The target was a DUF2007 domain-containing protein from Chrysiogenaceae.

Target sequence: MLSFEGYELFQEYHDENTANLTMSLLRSADIDCKLEKAKFSAEPVNFAAMSRFNVYVRKGELETAEKIMQTHVSEE

Starting nanobody, numbered sequentially along the chain: EVQLQASGGGLVQAGGSLRLSCAASRSISDLKLMGWYRQAPGKQRELVASINSRGDTIYPDSVKGRFAISRDNAENTVYLQMNSLKPEDTAVYYCNTLDKGYDTFWGQGTQVTVSS

Predicted starting complex, target first:
């Protein structure tokens, strides 16, 4: 298990390009953040691997990350 | 508080170029982030370009290679050079800034219209 101690989940994305853009924007504004590509393999069950691109920010930075993302197009 | 004034919009033929300016009411040297966004009718506002205090730039794929953001700290101004313009770039363009306290300030929009 990767250690993300001290970080909180900010946003889940299903699109990697959107997650990468979010990561770049947060880092350019000096927000410490990490990206997790989470997969749930349903092998041998046919359920397609559900990929999540989870952006985590340092604990206590959620409100700041939200402010930064409000300067950015947000999809519900 | 930072007041921002965007200018330089207008009507241009496809393939043409425009340069937008965003003048700040005070020094931009210590701002965390400055950026350009656009909003077309009926669409969500989207990032076009950003630049931080270190000069690092970010572009979405839709404009990468065609648009360039730059800043001039002596003039307290951020520029967006738009080349190879397409009708799809038609939108109101807004600049904004994020200050060192992470407060966001927006300028008024400037219309860019690209005709075929």

Every structure and outcome here was predicted by a model, and none has been tested by experiment.

## Variant 1: positions 58 and 102

We began with two substitutions in the binder, Ile58→Ser in CDR2 and Tyr102→Asp in CDR3. The variant ranked far lower than the starting design. Ile58 had rested against the target's Ser24 and Leu25, while Tyr102 had hydrogen-bonded to the backbone of target Ala29 and packed against Ile31, Thr64 and Ile68. With small polar residues at both sites, the model could not place the binder reliably. Lost hydrophobic packing was a likely cause, though we could not divide the blame.

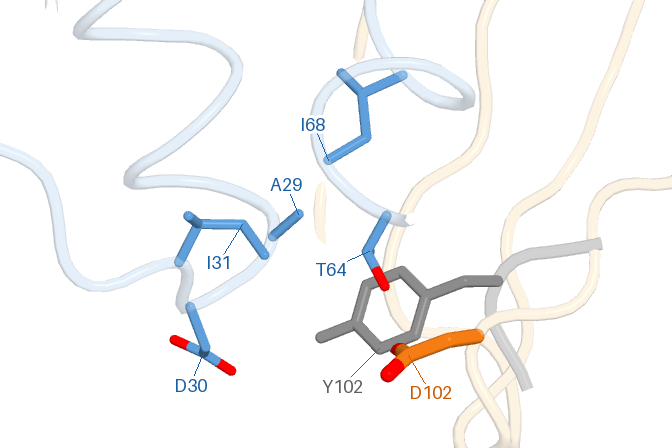
Tyr102→Asp, with the old side chain in gray, the new one in orange, and target Ala29, Asp30, Ile31, Thr64 and Ile68 in blue. Throughout, dashed lines are the polar contacts of just the one model drawn; the discussion ignores those that don't recur across predictions.

## Variant 2: position 102

Next came Tyr102→Trp on its own, a predicted loss. No dependable pose emerged. Tryptophan is still aromatic, but it is bulkier and lacks tyrosine's hydroxyl, so it may have been unable to fit against target Ile68 while also bonding to the Ala29 backbone.

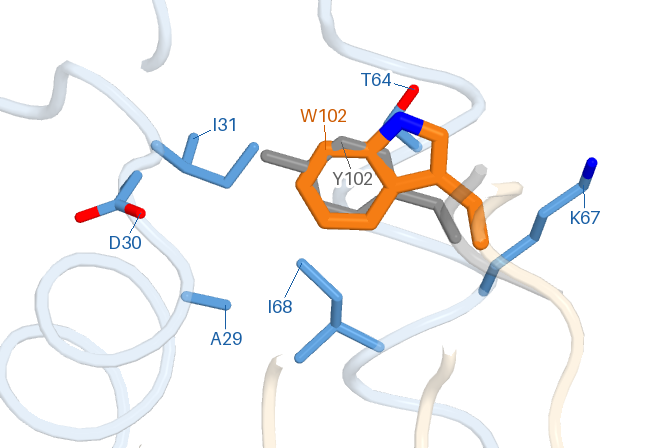
Tyr102→Trp beside target Ala29, Ile31, Thr64 and Ile68.

## Variant 3: position 104

Thr104→Ala, in CDR3, was computed to be favorable. Threonine had packed against the target's Thr71, which alanine only grazed. Elsewhere, binder Leu33 gained contact with target Ala29, and binder Asp103 lost its salt bridge to target Lys67. The smaller side chain may have let the binder settle differently, but these contacts offered no clear explanation. This variant became the working design.

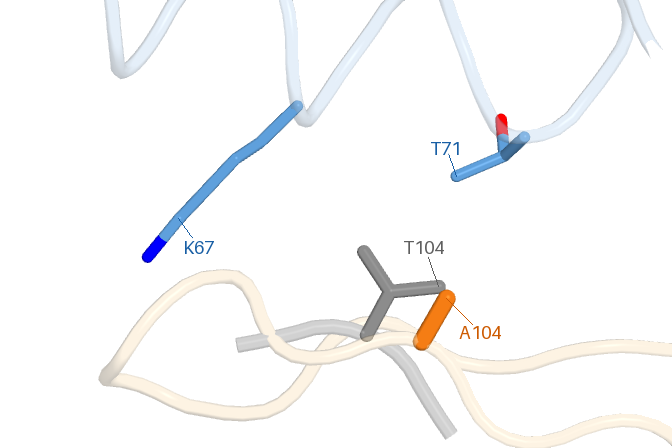
Thr104→Ala near target Lys67 and Thr71.

## Variant 4: positions 32, 54, 98 and 102

Combining Lys32→Asn in CDR1, Arg54→Lys in CDR2, and Leu98→Phe and Tyr102→Arg in CDR3 gave a large predicted loss. Binder Lys32 and Arg54 had both formed salt bridges with target Asp30, and Leu98 had packed against target Ile68 and Thr71. The variant removed the charge at 32 and put a charge in place of the ring at 102. The model found no convincing arrangement, and any of the substitutions could have contributed.

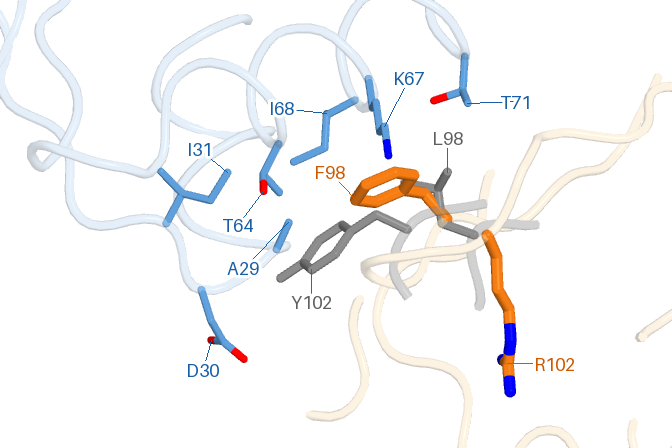
Leu98→Phe and Tyr102→Arg with target Ala29, Thr64, Lys67, Ile68 and Thr71.

## Variant 5: positions 33 and 98

With Leu33→Ser in CDR1 and Leu98→Phe, the binder ranked lower. It also docked differently. Leu33 had lain against target Leu25, Ser28 and Ala29, whereas Ser33 met His72 and Val73. Position 98 moved from target Ile68 and Thr71 to Leu21 and Val73. Losing the leucine at 33, adding a ring at 98, or both may have unsettled the earlier pose.

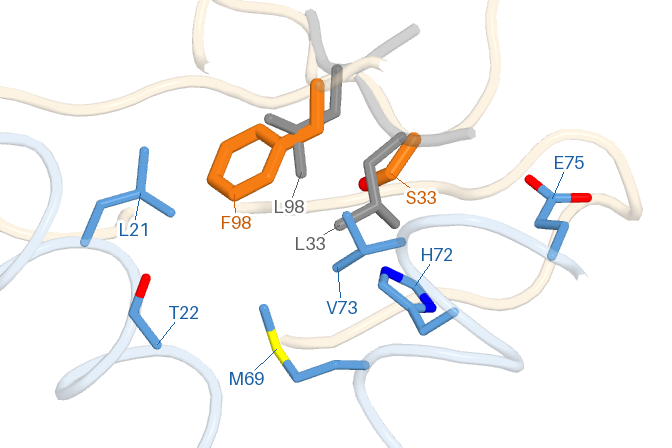
Leu33→Ser and Leu98→Phe, with the old binder laid onto the new pose near target Leu21, His72 and Val73.

## Variant 6: position 58

Ile58→Tyr was computed to be strongly unfavorable. Isoleucine had sat against the target helix at Ser24 and Leu25, and with tyrosine the binder's placement became uncertain. A long, rigid ring was probably too much for a site so close to the helix.

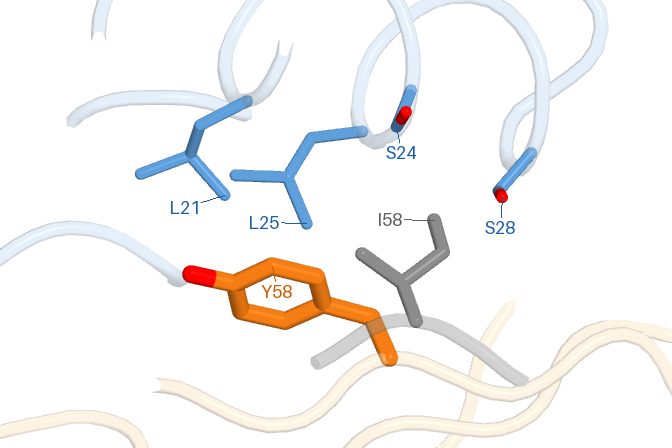
Ile58→Tyr beside target Leu21, Ser24, Leu25 and Ser28.

## Variant 7: positions 58 and 98

The pair Ile58→Val and Leu98→Tyr produced a predicted gain. Valine, one carbon smaller than isoleucine, kept the packing against target Ser24 and Leu25. Tyr98 gave up leucine's contact with target Thr71, but still packed on Ile68 and added hydrogen bonds to that residue's backbone and to Gln70. Tyrosine plausibly suited this spot by offering both a nonpolar face and a polar tip, although the comparison did not separate its effect from valine's. Both substitutions joined Ala104 in the working design.

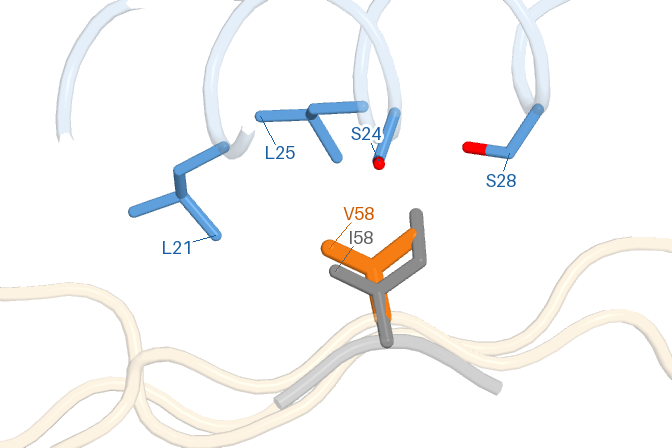
Ile58→Val beside target Leu21, Ser24, Leu25 and Ser28.

## Variant 8: positions 32 and 54

Lys32→Tyr together with Arg54→Ala ranked far below the working design. By this stage Lys32 had no persistent contact with the target, and tyrosine made none either. Arg54, however, had still been paired with target Asp30, and alanine could not replace that salt bridge. Leaving the aspartate without a positive partner at either position was the likeliest explanation.

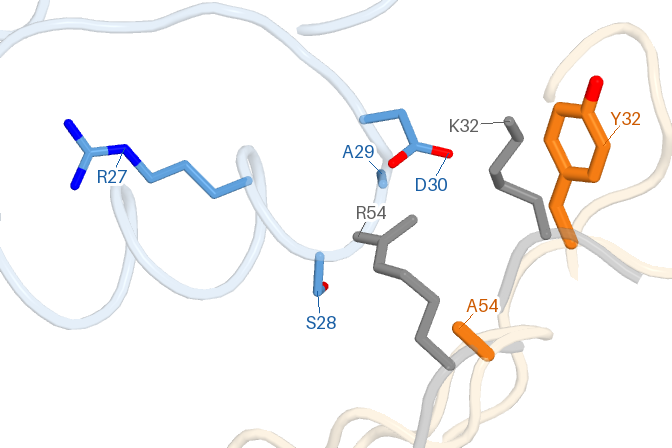
Lys32→Tyr and Arg54→Ala near target Arg27, Ser28, Ala29 and Asp30.

## Variant 9: position 58

A large predicted loss followed Val58→Ser. The model no longer settled on a trustworthy complex. Serine is smaller and more polar than valine, and presumably offered too little nonpolar surface to target Ser24 and Leu25. Since tyrosine had also fared badly here, the site seemed to have both a lower and an upper size limit.

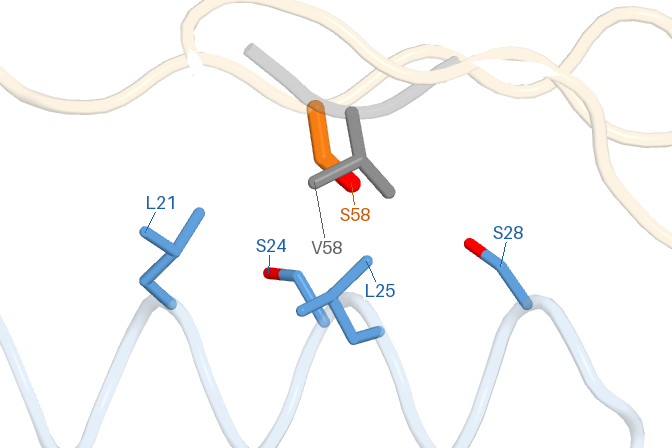
Val58→Ser beside target Ser24, Leu25 and Ser28.

## Variant 10: positions 28, 32, 55 and 101

This variant carried Ile28→Leu and Lys32→Arg in CDR1, Gly55→Asp in CDR2, and Gly101→Asp in CDR3. It ranked higher. Arg32 formed a salt bridge with target Asp30, which the lysine had stopped making; arginine's long reach and broad charged group suit a carboxylate well. Binder positions 28 and 55 had no lasting target contact before or after, and position 101 still only brushed target Lys67. The salt bridge was the most visible explanation, but it was not tested alone. All four substitutions entered the working design.

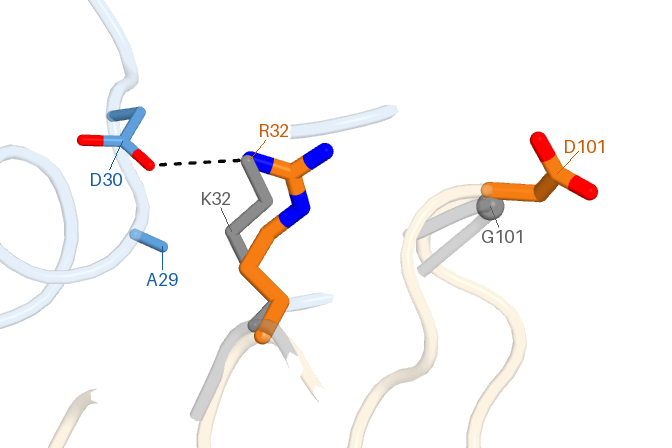
Lys32→Arg and Gly101→Asp, shown with target Ala29 and Asp30.

## Variant 11: position 102

For Tyr102→His, the computed effect was strongly unfavorable. Tyrosine had been hydrogen-bonding to the target's Ala29 backbone and packing against Ala29, Thr64 and Ile68. Histidine retained only the Thr64 contact, probably because its ring was shorter and more polar. With both histidine and tryptophan ranking lower, aromatic character alone appeared insufficient.

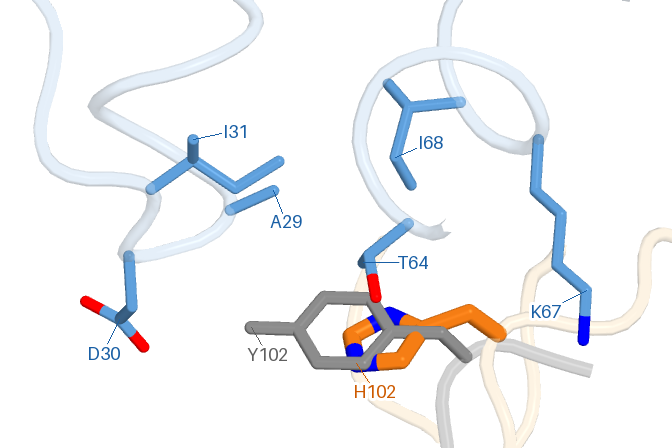
Tyr102→His among target Ala29, Ile31, Thr64 and Ile68.

## Variant 12: position 58

Val58→Ile restored the starting residue and ranked lower. Both side chains packed against target Ser24 and Leu25, so the differences lay nearby. In the binder's framework, Leu47 lost contact with target Leu25 and Pro60 with target Leu21, while Leu33 in CDR1 gained packing on target Ala29. The extra carbon may have held that part of the framework away from the helix. This comparison isolated a preference for valine, at least in the working design.

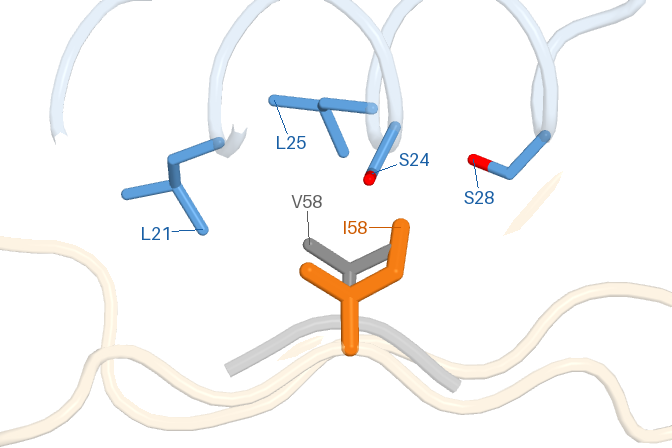
Val58→Ile beside target Leu21, Ser24, Leu25 and Ser28.

## Variant 13: positions 32 and 102

Making both Arg32→Asn and Tyr102→Asn brought a steep predicted loss. Asn32, neutral and short, lost the salt bridge to target Asp30 and only skimmed Ala29. Asn102 touched target Thr64, but lacked tyrosine's backbone hydrogen bond and its packing on Ala29 and Ile68. Either loss could have mattered, since both sites seemed to need a longer reach.

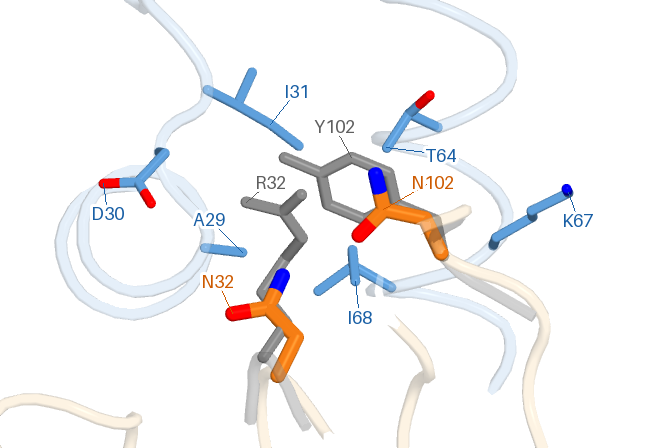
Tyr102→Asn and Arg32→Asn with target Ala29, Asp30, Thr64 and Ile68.

## Variant 14: position 33

Leu33→Gly ranked much lower. The leucine had made only light contact with target Leu25, Ser28, Ala29 and Ile68, yet without it the pose could not be predicted with confidence. Those slight contacts hardly explained so large an effect. Leucine may have filled space between the two target helices or supported the binder's CDR1, where glycine would add flexibility.

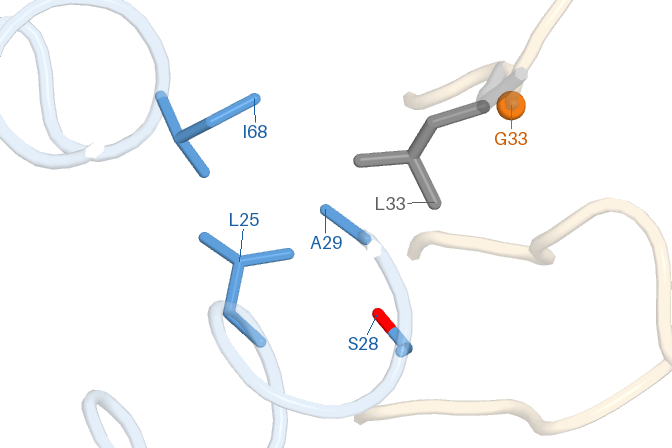
Leu33→Gly, with the variant laid onto the earlier design's pose near target Leu25, Ser28, Ala29 and Ile68.

## Variant 15: position 52

The CDR2 substitution Asn52→Gln was computed to be highly unfavorable. Asparagine had hydrogen-bonded to the backbone of target Ser28, and the glutamine variant had no reliable pose. Glutamine carries the same amide one carbon farther out. A backbone partner has little freedom to adjust, so that extra length may have spoiled the geometry.

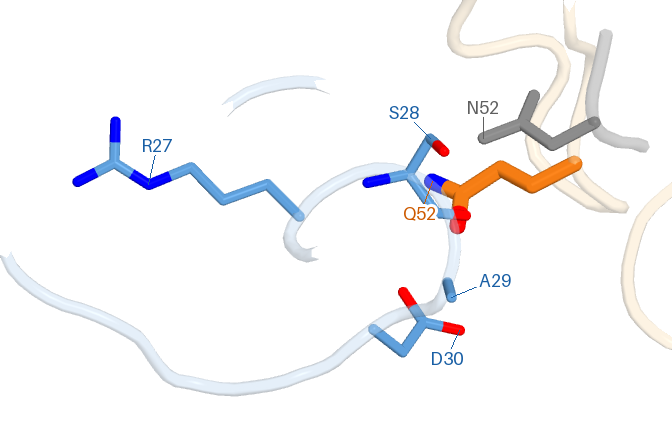
Asn52→Gln near target Arg27, Ser28, Ala29 and Asp30.

## Variant 16: position 58

With Val58→Gln, the predicted loss was large. Glutamine still packed against target Ser24 and Leu25, and binder Leu33 gained packing on target Ile68. But binder Pro60 lost contact with target Leu21, as it had with isoleucine at 58. A longer, polar side chain probably matched this patch poorly, even while touching the same residues.

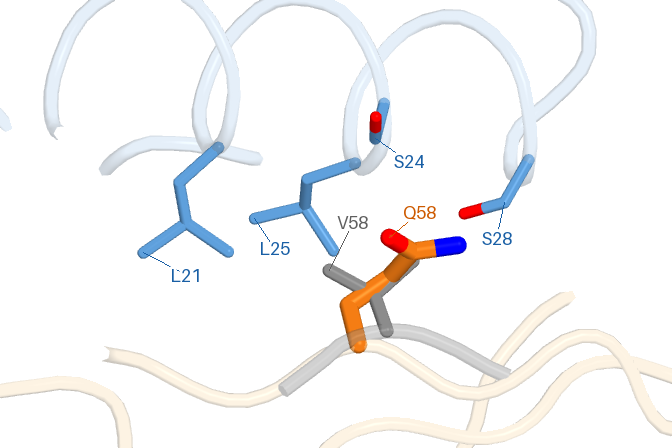
Val58→Gln beside target Leu21, Ser24, Leu25 and Ser28.

## Variant 17: positions 33, 52, 59 and 96

Leu33→Phe, Asn52→Gly, Tyr59→Ser and Asn96→Gly, spread over all three CDRs, together ranked far lower. The model could not dock this variant convincingly. Gly52 had no side chain to bond with the target's Ser28 backbone, and Phe33 added bulk where leucine had only lightly touched. Binder Tyr59 had just grazed target Leu21, and Asn96 had made no stable target contact. The new glycines may also have loosened the loops, but no single cause could be assigned.

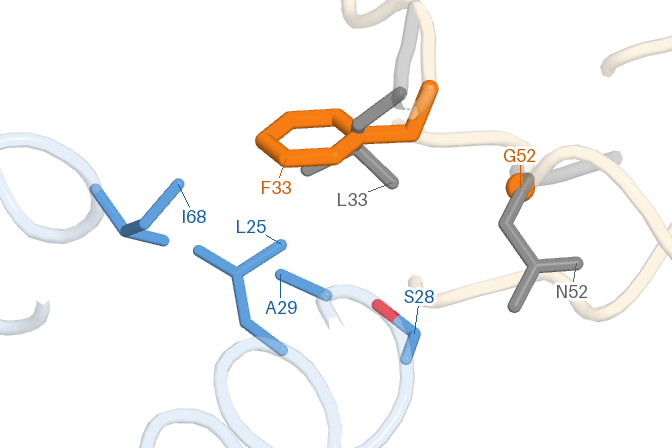
Leu33→Phe and Asn52→Gly, with the variant laid onto the earlier design's pose near target Leu25, Ser28, Ala29 and Ile68.

## Variant 18: positions 58 and 59

Val58→Ile paired with Tyr59→Asn was computed to be very unfavorable. Position 58 kept its packing on target Ser24 and Leu25, position 59 remained in faint contact with target Leu21, and binder Leu33 gained packing on target Ala29. Isoleucine alone had cost less, which suggested an added penalty from Asn59. The contacts did not account for it, though Tyr59 may have supported the binder's own structure.

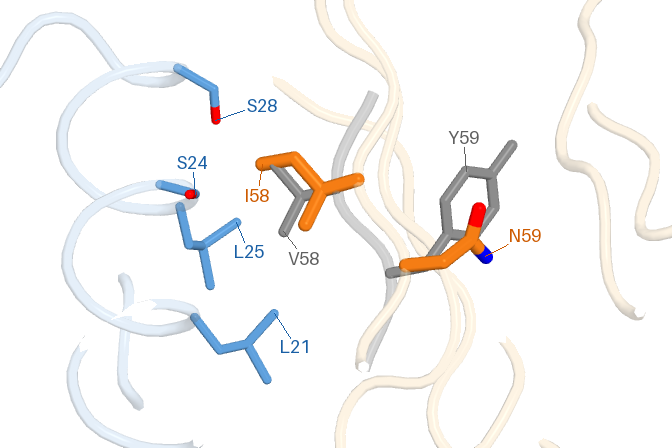
Val58→Ile and Tyr59→Asn near target Leu21, Ser24 and Leu25.

## Variant 19: positions 32, 58, 59 and 102

The combination of Arg32→Ser, Val58→Thr, Tyr59→Met and Tyr102→Met ranked far lower. Some contacts were new: Thr58 kept valine's packing, reached target Leu21 and hydrogen-bonded to target Ser24, while binder Leu33 and Leu47 picked up target Ser28 and His72, respectively. Met59, like tyrosine, only brushed target Leu21. However, Ser32 lost the salt bridge to target Asp30, and Met102 packed on target Thr64 and Ile68 without bonding to Ala29. The losses at the target's Ala29 and Asp30 probably outweighed the additions.

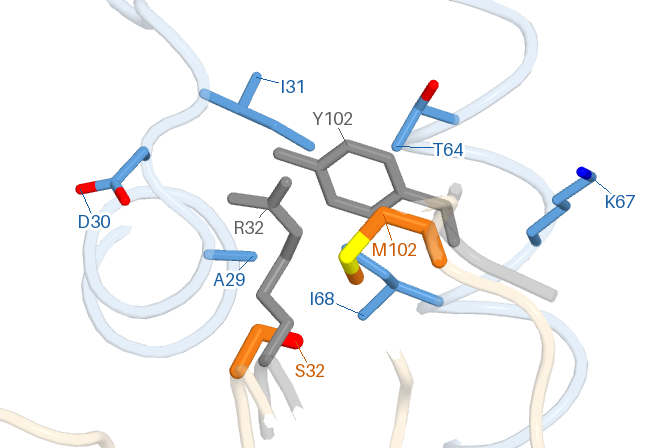
Tyr102→Met and Arg32→Ser with target Ala29, Asp30, Thr64 and Ile68.

## The resulting design and the target's preferences

The best design overall was variant 10, which carried Ile28→Leu, Lys32→Arg, Gly55→Asp, Ile58→Val, Leu98→Tyr, Gly101→Asp and Thr104→Ala. It ranked far higher than the starting nanobody, and its interface was predicted with moderate confidence.

Final sequence: EVQLQASGGGLVQAGGSLRLSCAASRSLSDLRLMGWYRQAPGKQRELVASINSRDDTVYPDSVKGRFAISRDNAENTVYLQMNSLKPEDTAVYYCNTYDKDYDAFWGQGTQVTVSS

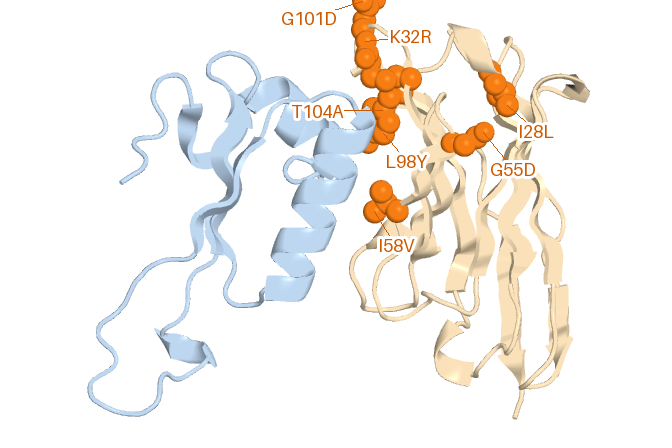
The whole final complex, with the target in pale blue, the binder in pale orange, and the side chains that differ from the start as orange spheres.

Along the target helix bearing Ser24 and Leu25, the predictions favored a compact, nonpolar residue at binder position 58. Valine did best, isoleucine was less favorable, and serine, glutamine and tyrosine were heavily penalized. With valine in place, the binder's framework lay against the same helix, with Leu47 on target Leu25, Pro60 on target Leu21, and Asp61 hydrogen-bonded to target Asn17.

Where that helix ran into a loop, the predictions favored precise polar partners. Binder Asn52 bonded to the target's Ser28 backbone and did not tolerate lengthening to glutamine. Binder Arg32 and Arg54 both paired with target Asp30, and every variant that removed a positive charge from these positions ranked much lower, though always alongside other substitutions.

Around target Ile68, the favored design used tyrosines that combined packing with backbone hydrogen bonds. Binder Tyr102 bonded to target Ala29 and packed against Ala29, Thr64 and Ile68, and no variant that replaced it matched the working design. Binder Tyr98 packed on target Ile68 and bonded to the backbones of Lys67 and Ile68. Nearby, binder Asp103 again formed a salt bridge with target Lys67, and alanine was preferred to threonine at binder position 104.

The predictions therefore argued against changing the size or polarity of the binder's Val58, replacing Tyr102 or Asn52, or leaving target Asp30 without positive partners. They also favored keeping binder Leu33 and, less certainly, Tyr59, even though both made only slight contact with the target.